The target was a gene transfer agent family protein from Pseudomonadota: MTRDASIDLDFADGTYRFCLRYGELMELQEKTDAGPVWVLNRLMLPTAENRGWRVEDIVHVLRLGLIGGGMKPSDALRLVRTYVEARPPMECLLHAQAVLSAALMGAPDEAQKKSAAEPGSQPASEASGASVKPSAQVPQ

The starting design was an 80-residue minibinder: DDEEDDEFIDELIEEYGFTDPSEKKLLKLVLKILLKGFKNAFKNDQKSDKETKKQIKKLYKAILKYFAEQFKAEKEAQKQ

The predicted pose of the binder on its target:
């Protein structure tokens, strides 16, 4: 189970890891001139108010997602130039939706992990000690 | 419930006639992420899970209808 909002998608010529972290989300906001939630809204459902998605939304979400997933910036730019900018934008619209929605909504998986830990069990044997003291707080 | 959510999403996607496996996989991933996000956003409302799914189903139908129309037109252009 992933700790952050990374996802692996079949894209372009292979399978790639995407992850928009704080730095990538801040750059996305600057490059698209809109907050990430607004960008996701206009990617998902065009309305008169959001005026619909822009081609640069798709390009920057995918490029920055690749960078946050570990790809060198120059490689990410080249891949997106070849497989997104040179082709109809609609082919990668769902990829952009998946990457950005995972970045914004990934907290649910962390919340589920916390629920599975169940507050009702006891806290810890937290003390300290590795084999000796790992104790952490909630055994289980 | 997560398994029920998966079946709900699968049935919704099939209703709109998507056939490309890679598009269906991506759309399913997006819808799963959004469903969990909406459930978390509305947990303070203490609405039943059924009511939450009803509201989300209405939103997802609008989204799926829009994309089914757009992707169908794009696929026909590519086949030419």
């Amino acid at each position: 189970m992933t700790r952050d909002a990374s996802i692996d998608l079949d894209f372009a010529d292979g399978t790639y890891r995407f992850c928009l972290r704080y730095g990538e989300l801040m750059e996305l906001q600057e490059k698209t001139d809109a907050g990430p939630v607004w960008v996701l809204n206009r990617l998902m459902l065009p309305t008169a108010e959001n005026r619909g998605w822009r081609v640069e939304d798709i390009v920057h979400v995918l490029r920055l997602g690749l960078i946050g997933g570990g790809m060198k910036p120059s490689d990410a730019l080249r891949l997106v130039r070849t497989y997104v900018e040179a082709r109809p934008p609609m082919e990668c619209l769902l990829h952009a939706q998946a990457v950005l929605s995972a970045a914004l909504m990934g907290a649910p998986d962390e919340a589920q992990k916390k629920s599975a830990a169940e507050p009702g069990s006891q806290p810890a044997s937290e003390a300290s000690g590795a084999s000796v003291k790992p104790s952490a707080q909630v055994p289980q | 419930d997560d398994e029920e959510d998966d079946e709900f999403i699968d049935e919704l996607i099939e209703e709109y006639g998507f056939t490309d496996p890679s598009e269906k996989k991506l759309l399913k991933l997006v819808l799963k992420i959004l469903l969990k996000g909406f459930k978390n956003a509305f947990k303070n409302d203490q609405k039943s899970d059924k009511e939450t799914k009803k509201q989300i189903k209405k939103l997802y139908k609008a989204i799926l209808k829009y994309f089914a129309e757009q992707f169908k037109a794009e696929k026909e252009a590519q086949k030419q």

The target site comprised helical residues Leu43, Met44 and much of the stretch from Met90 to Met105, together with neighboring loops, strand residues Ile7 and Leu9, and the acidic pair Asp109 and Glu110. Every structure and outcome here was computed, and none was measured.

All mutations were in the binder, and each mutant was compared with the parent sequence, the best design up to that point. The starting design could not be placed reliably on the target.

## Mutant 1

Leu26→Lys/Val30→Leu/Phe71→Val was predicted to make the binder less potent than the parent sequence. The mutations put a charge at position 26 and enlarged position 30, both in helix 2, and removed an aromatic ring from helix 3. Neither design had a dependable placement, so contacts could not explain the decline.

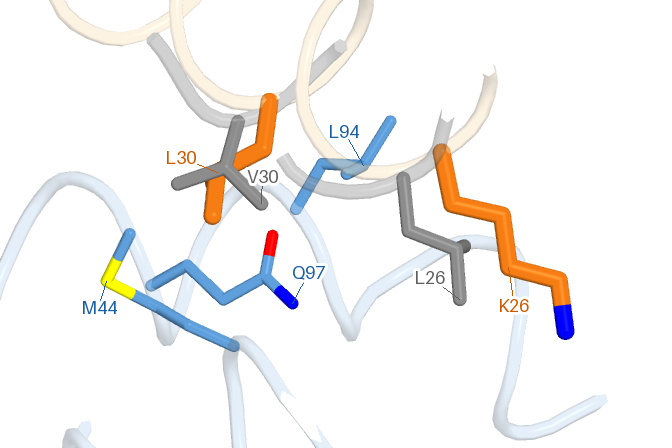
Binder Val30→Leu/Leu26→Lys near target Met44, Leu94 and Gln97, with the parent overlaid on the mutant's pose (old side chains gray, new ones orange, target residues blue). These views use one predicted model apiece and draw its polar contacts as dashes; the discussion ignores those that don't recur across predictions.

## Mutant 2

With Leu27→Ser/Val30→Asn/Leu59→Val, the modelled complex seemed more loosely bound. Helix 2 traded hydrophobic side chains for polar ones, and position 59 in helix 3 shrank. Lost nonpolar surface may have mattered, but the binding mode remained undefined.

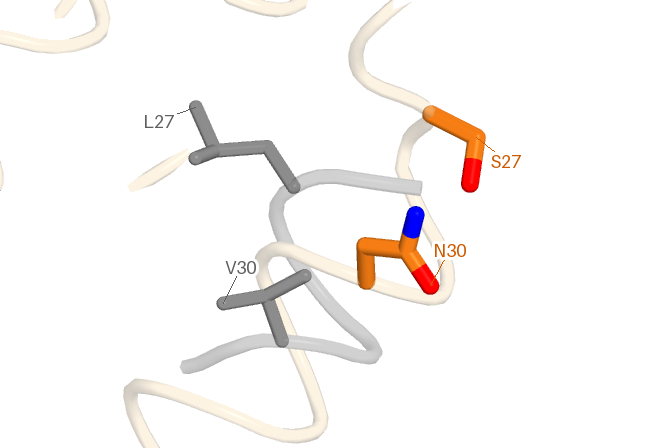
Binder Val30→Asn/Leu27→Ser, with the parent overlaid on the mutant's pose and no target residue close enough to draw.

## Mutant 3

The binder bearing Lys25→Gly/Ile33→Lys/Phe71→Leu was predicted to engage the target less tightly than the parent sequence. Glycine tends to weaken helices, and the other mutations removed hydrophobic bulk. No reliable pose was available to test either explanation.

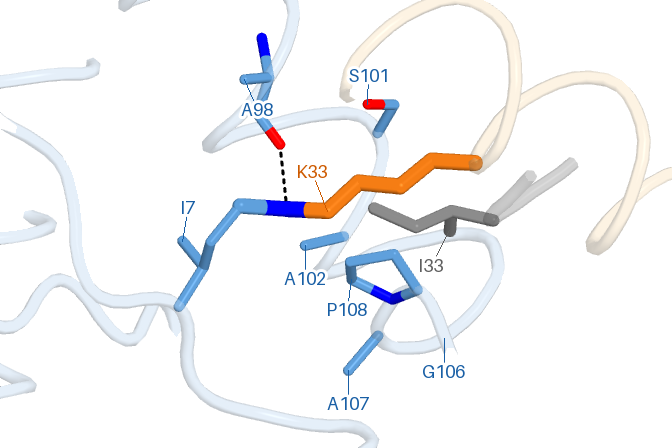
Binder Ile33→Lys near target Ala98, Ser101, Ala102 and Pro108, with the parent overlaid on the mutant's pose.

## Mutant 4

According to the prediction, Val30→Ile made the binder about as good at holding the target as before. This slight enlargement in helix 2 left the placement uncertain, and the starting design remained the parent sequence.

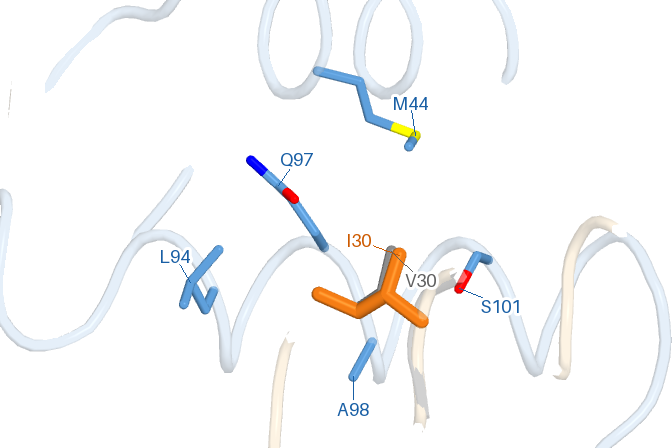
Binder Val30→Ile near target Leu94, Gln97 and Ala98.

## Mutant 5

Val30→Ile/Lys50→Pro/Ile63→Tyr greatly stabilized the predicted complex, and the mutant became the parent sequence. A well-defined pose emerged, with binder Ile30 resting against target Leu94, Gln97 and Ala98. In helix 3, binder Tyr63 lay against target Met44 and Gln97 and hydrogen-bonded to the latter, while Pro50 made no lasting contact.

Tyrosine plausibly suited this spot by offering a ring to the methionine and a polar group to the glutamine. Because Val30→Ile alone had been neutral, the gain evidently required Tyr63, Pro50 or both, perhaps in concert with Ile30.

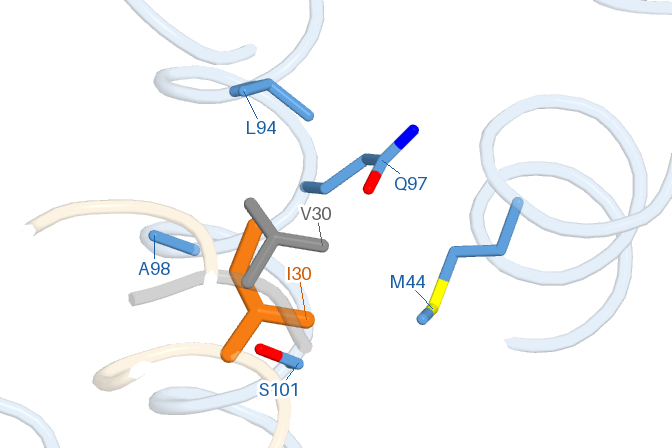
Binder Val30→Ile beside target Met44, Leu94, Gln97, Ala98 and Ser101.

## Mutant 6

Asp2→Glu/Leu34→Pro/Phe67→Met was predicted to strongly disfavor complex formation. In the parent sequence, binder Leu34 had touched target Met44 and Met105, and binder Phe67 had touched target Met44 and Leu93. Asp2, in helix 1, had no stable contact. The mutant lost its defined pose, possibly because proline distorted helix 2 or because flexible methionine replaced a rigid ring.

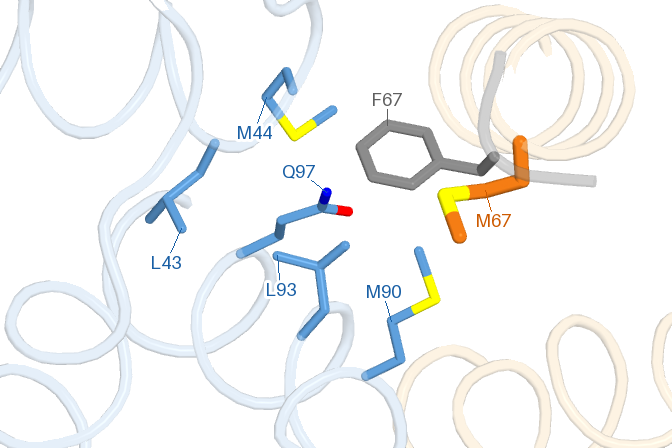
Binder Phe67→Met near target Met44, Met90 and Leu93.

## Mutant 7

Leu27→Trp/Lys32→Tyr/Gln70→Met may have rendered the binder far less potent, according to the model. Binder Leu27 had leaned on target Leu94, whereas Gln70 only grazed target Met90 and Lys32 had no persistent partner. The mutant could not be placed reliably. Tryptophan may have crowded target Leu94, although its effect was not isolated.

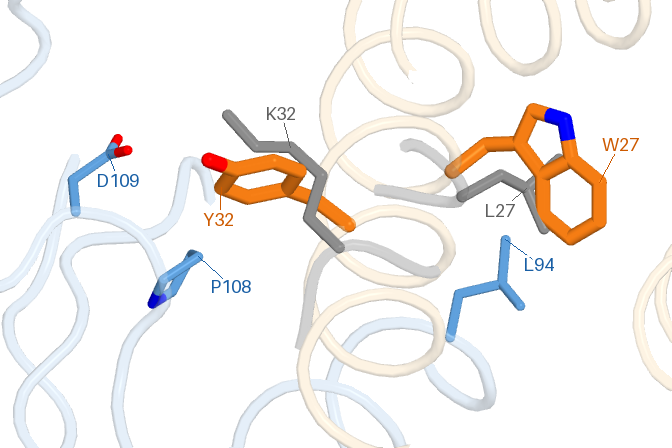
Binder Lys32→Tyr/Leu27→Trp near target Leu94, Pro108 and Asp109, with the mutant overlaid on the parent's pose.

## Mutant 8

With Ile30→Leu/Ile33→His/Phe71→Ile, the computed complex seemed much more loosely bound. All three positions had been in the interface: binder Ile30 against target Leu94, Gln97 and Ala98, binder Ile33 against target Ser101, Ala102, Met105 and Pro108, and binder Phe71 against target Met90 and Leu94. No clear pose survived, suggesting that this largely nonpolar surface was sensitive to side-chain shape, polarity or both.

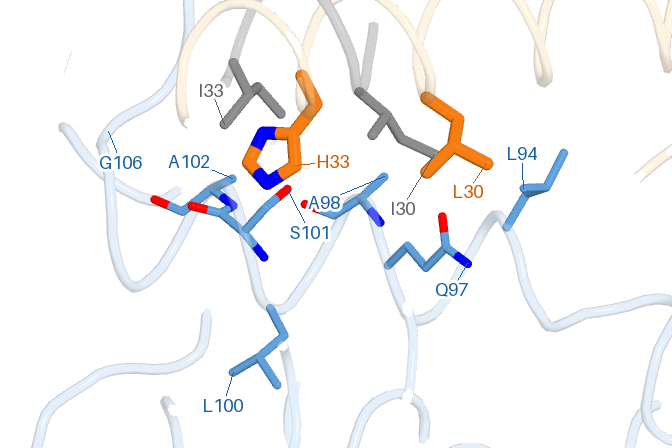
Binder Ile33→His/Ile30→Leu near target Leu94, Gln97, Ala98, Ser101 and Ala102, with the mutant overlaid on the parent's pose.

## Mutant 9

The binder bearing Gln46→Val was predicted to engage the target more tightly than the parent sequence, and it was carried forward. Position 46 lay in the loop between helices 2 and 3, where neither side chain kept contact with the target. The contacts therefore did not explain the gain, which may have reflected a change in the loop's conformation.

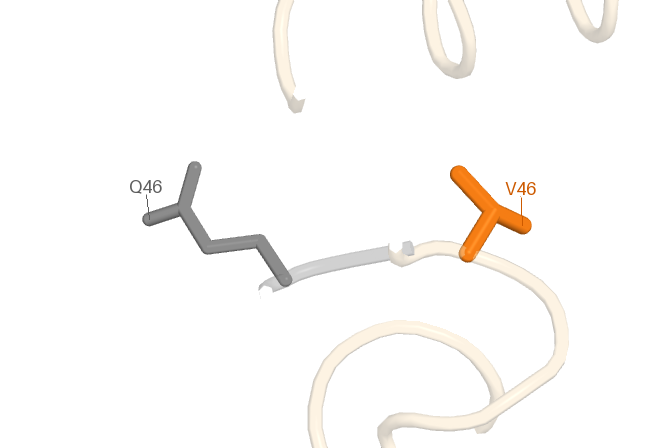
Binder Gln46→Val, with the parent overlaid on the mutant's pose and no target residue within drawing range.

## Mutant 10

According to the prediction, Glu74→Gln made the binder no better or worse at holding the target. In helix 3, the glutamate had brushed target Pro88 and Met90, and the glutamine settled against Met90. A neutral amide may sit more easily beside methionine, but the closer contact brought no clear benefit, and the parent sequence was retained.

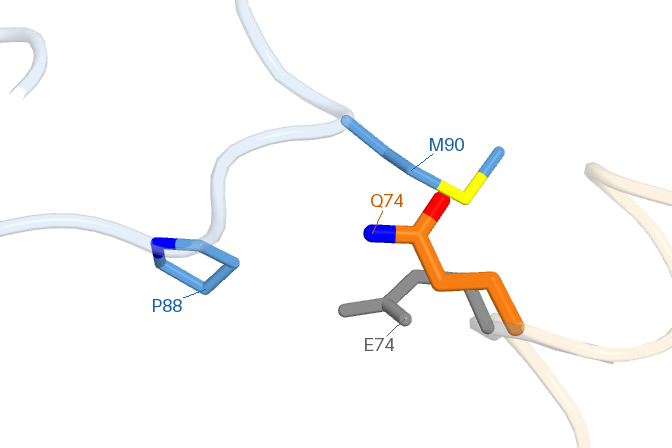
Binder Glu74→Gln beside target Pro88 and Met90.

## Mutant 11

Tyr66→Glu/Phe67→Trp/Gln80→Asn greatly destabilized the predicted complex. Binder Tyr66 had rested on target Pro46, but Glu66 met target Leu45 in a shifted pose. Binder Trp67 kept the phenylalanine's contact with target Met44, exchanged Leu93 for Leu94 and Gln97, and hydrogen-bonded to Gln97. Position 80 stayed out of the interface.

Elsewhere, binder Gln70 reached target Pro46, and binder Tyr63 no longer lay against target Gln97. The new contacts apparently did not make up for those lost.

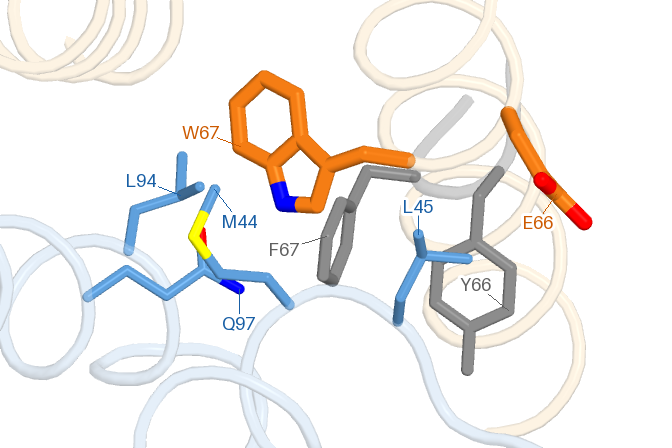
Binder Phe67→Trp/Tyr66→Glu near target Met44, Leu45, Leu94 and Gln97, with the parent overlaid on the mutant's pose.

## Mutant 12

Leu26→Ile/Leu59→Gln/Phe71→Trp was expected to strongly disfavor complex formation. Binder Ile26 preserved contact with target Leu94 and His95, while Gln59 lost the leucine's marginal contact with target Leu45. Binder Trp71 added target Leu93 to Met90 and Leu94.

The pose shifted, however. Binder Phe67 left target Met44 and Leu93 for Leu94, and a salt bridge between binder Lys32 and target Glu110 was lost. The larger ring at position 71 may have displaced Phe67, though the other mutations could have contributed.

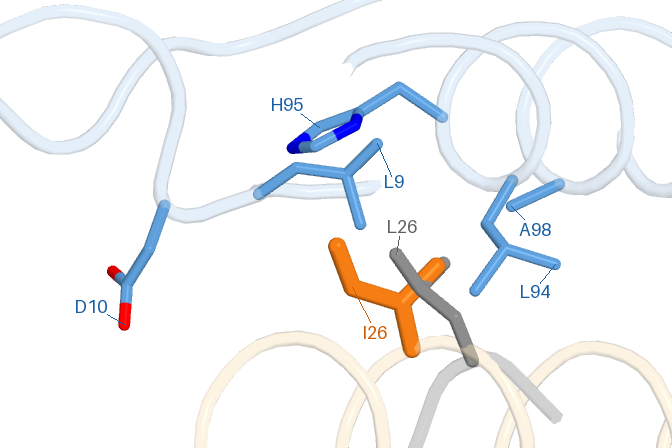
Binder Leu26→Ile near target Leu9, Leu94 and His95.

## Mutant 13

Leu26→Phe/Leu27→Asn/Gln70→Glu was predicted to render the binder far less potent than the parent sequence. Both binder leucines had covered target Leu94, with Leu26 also reaching His95, and binder Gln70 had skimmed target Met90. The pose became uncertain. A bulky ring and a polar amide probably fitted poorly around Leu94, and the added charge near Met90 may also have been unfavorable.

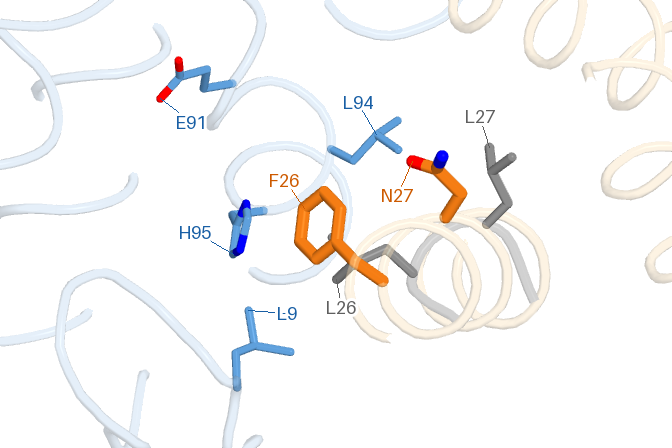
Binder Leu26→Phe/Leu27→Asn near target Leu9, Glu91, Leu94 and His95, with the mutant overlaid on the parent's pose.

## Mutant 14

With Leu26→Val/Leu59→Ala/Tyr66→Phe, the modelled complex seemed far more loosely bound. Each mutation trimmed a binder side chain that had met the target: Leu26 at Leu94 and His95, Leu59 lightly at Leu45, and Tyr66 at Pro46. No dependable pose remained. Shorter side chains may have left gaps, but the loss of the tyrosine hydroxyl could not be assessed separately.

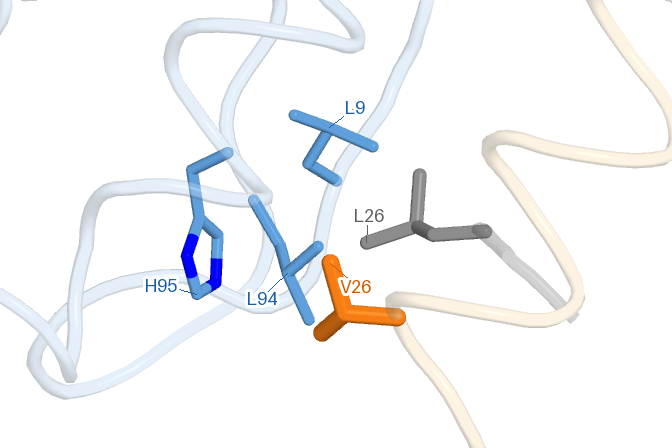
Binder Leu26→Val near target Leu9, Leu94 and His95.

## Mutant 15

The binder bearing Lys25→Asn/Ile30→Met/Leu34→Met was predicted to engage the target much less tightly than the parent sequence. Binder Lys25 had formed a salt bridge with target Asp10, which neutral asparagine could not reproduce. Binder Ile30 had fitted against target Leu94, Gln97 and Ala98, and binder Leu34 against target Met44 and Met105. The placement became unreliable, perhaps through the lost charge pair or a poorer fit of unbranched methionines.

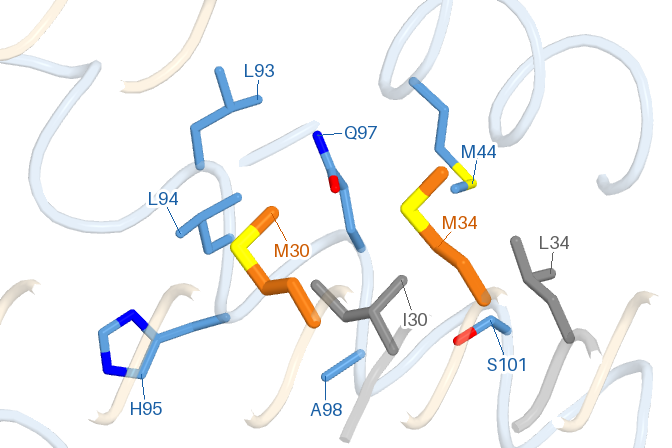
Binder Ile30→Met/Leu34→Met near target Met44, Leu94, Gln97 and Ala98, with the mutant overlaid on the parent's pose.

## Mutant 16

According to the prediction, Tyr66→Glu made the binder far worse at holding the target. As in mutant 11, position 66 moved from target Pro46 to Leu45, the pose shifted, and binder Tyr63 stopped resting against target Gln97. Binder Phe67, Phe71 and Gln78 gained contacts with target Leu94, Leu93 and Met90, respectively, without offsetting the loss.

Aromatic rings pair well with proline, whereas a carboxylate finds no charged partner in leucine or proline, which probably explained the result. This mutation alone was sufficient for a large decline like that of mutant 11.

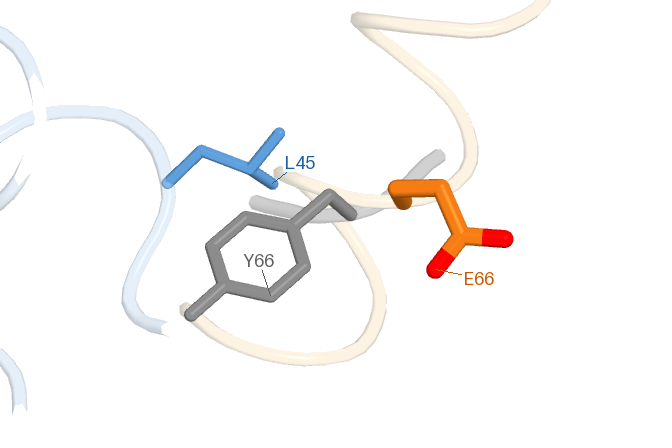
Binder Tyr66→Glu beside target Leu45, with the parent overlaid on the mutant's pose.

## Mutant 17

Leu34→Asp/Ala62→Val/Phe71→Ile severely destabilized the computed complex. Binder Leu34 had bridged target Met44 and Met105, binder Phe71 had covered target Met90 and Leu94, and Ala62 had made no consistent contact. The mutant had no clear binding mode. Burying a charge between methionines would be costly, and the ring at position 71 was also removed, as in mutant 8.

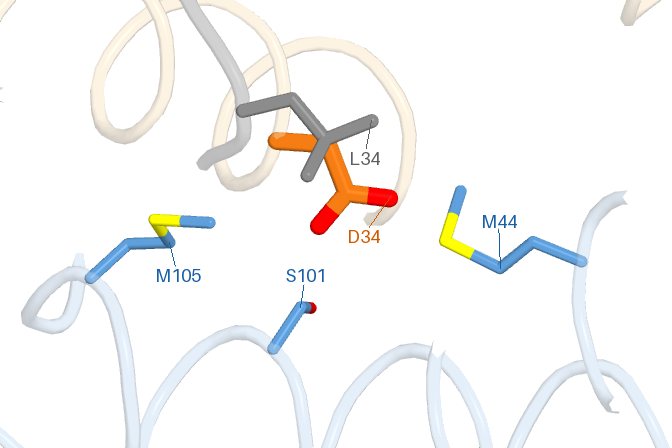
Binder Leu34→Asp near target Met44, Ser101 and Met105, with the mutant overlaid on the parent's pose.

## Mutant 18

Glu23→Trp/Gly37→Leu/Glu74→Arg likely disfavored complex formation by a wide margin in the prediction. Binder Glu23 had lain against target Leu94, Gly37 had just reached target Met105, and Glu74 had grazed target Pro88 and Met90. All three replacements were larger, and the pose was no longer defined. Crowding was a plausible cause, but it could not be assigned to one position.

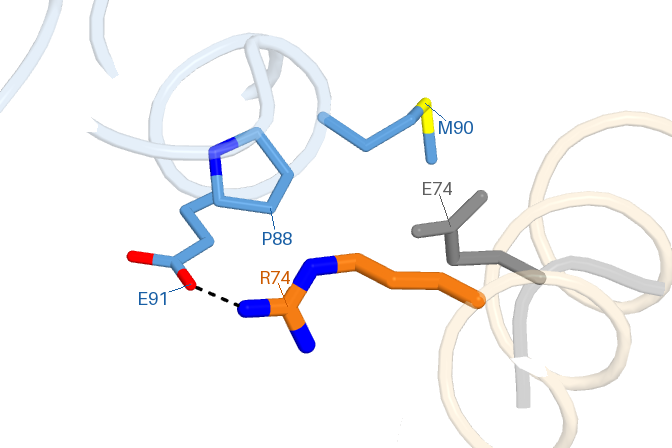
Binder Glu74→Arg near target Pro88, Met90 and Glu91.

## Mutant 19

Leu34→Ile/Phe67→Trp/Glu74→Gln was predicted to render the binder more potent than the parent sequence, and the mutant was adopted. Binder Ile34 kept the contacts with target Met44 and Met105, and Gln74 lay against target Met90. Binder Trp67 retained target Met44 and Leu93, added Pro46 and hydrogen-bonded to the Met44 backbone. Binder Tyr66 also gained target Leu45.

Tryptophan's broader ring and hydrogen-bond donor offered a plausible explanation, with Tyr66 still present here, unlike in mutant 11. Glu74→Gln alone had been neutral, but the contributions of Trp67 and Ile34 were not separated.

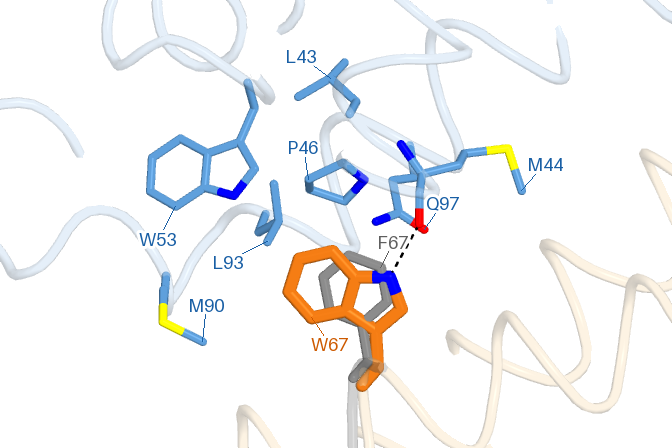
Binder Phe67→Trp near target Met44, Pro46, Trp53 and Leu93.

## Final design and target preferences

The best design overall was mutant 19: DDEEDDEFIDELIEEYGFTDPSEKKLLKLILKIILKGFKNAFKNDVKSDPETKKQIKKLYKAYLKYWAEQFKAQKEAQKQ

It carried Val30→Ile/Leu34→Ile/Gln46→Val/Lys50→Pro/Ile63→Tyr/Phe67→Trp/Glu74→Gln. Its predicted binding was far better than that of the starting design, and its interface was modelled with confidence.

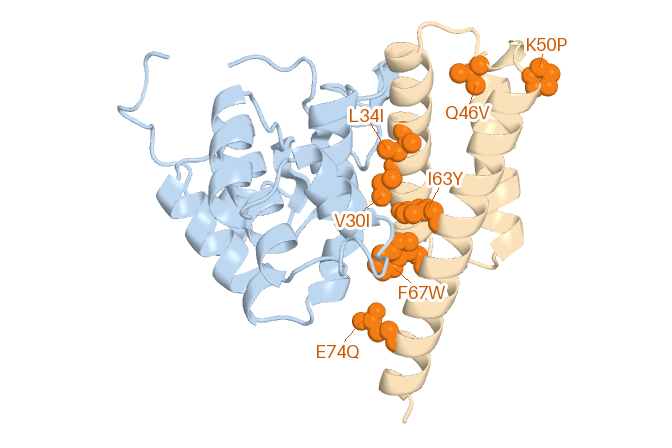
The whole final complex, with the target pale blue, the binder pale orange and side chains that differ from the start as orange spheres.

The predictions favored branched aliphatic side chains on binder helix 2: Leu26 and Leu27 at target Leu94, Ile30 at target Leu94, Gln97 and Ala98, and Ile33 and Ile34 around target Met105. At the acidic edge, binder Lys32 and Lys36 paired with target Glu110 and Asp109, respectively, while binder Asp6 remained a possible source of repulsion near Glu110.

On helix 3, the predictions favored aromatic residues: Tyr63 hydrogen-bonded to target Gln97, Tyr66 over target Leu45 and Pro46, Trp67 at target Met44 and Leu93, and Phe71 over target Met90 and Leu94. Outside the interface, they preferred valine to glutamine at binder position 46.

The clearest change to avoid was glutamate at binder position 66. On the weaker evidence of combined mutations, the predictions also disfavored proline or aspartate at 34, polar residues at 27 and 33, added bulk at 23, 27 and 37, and replacement of Leu26, Ile30 or Phe71.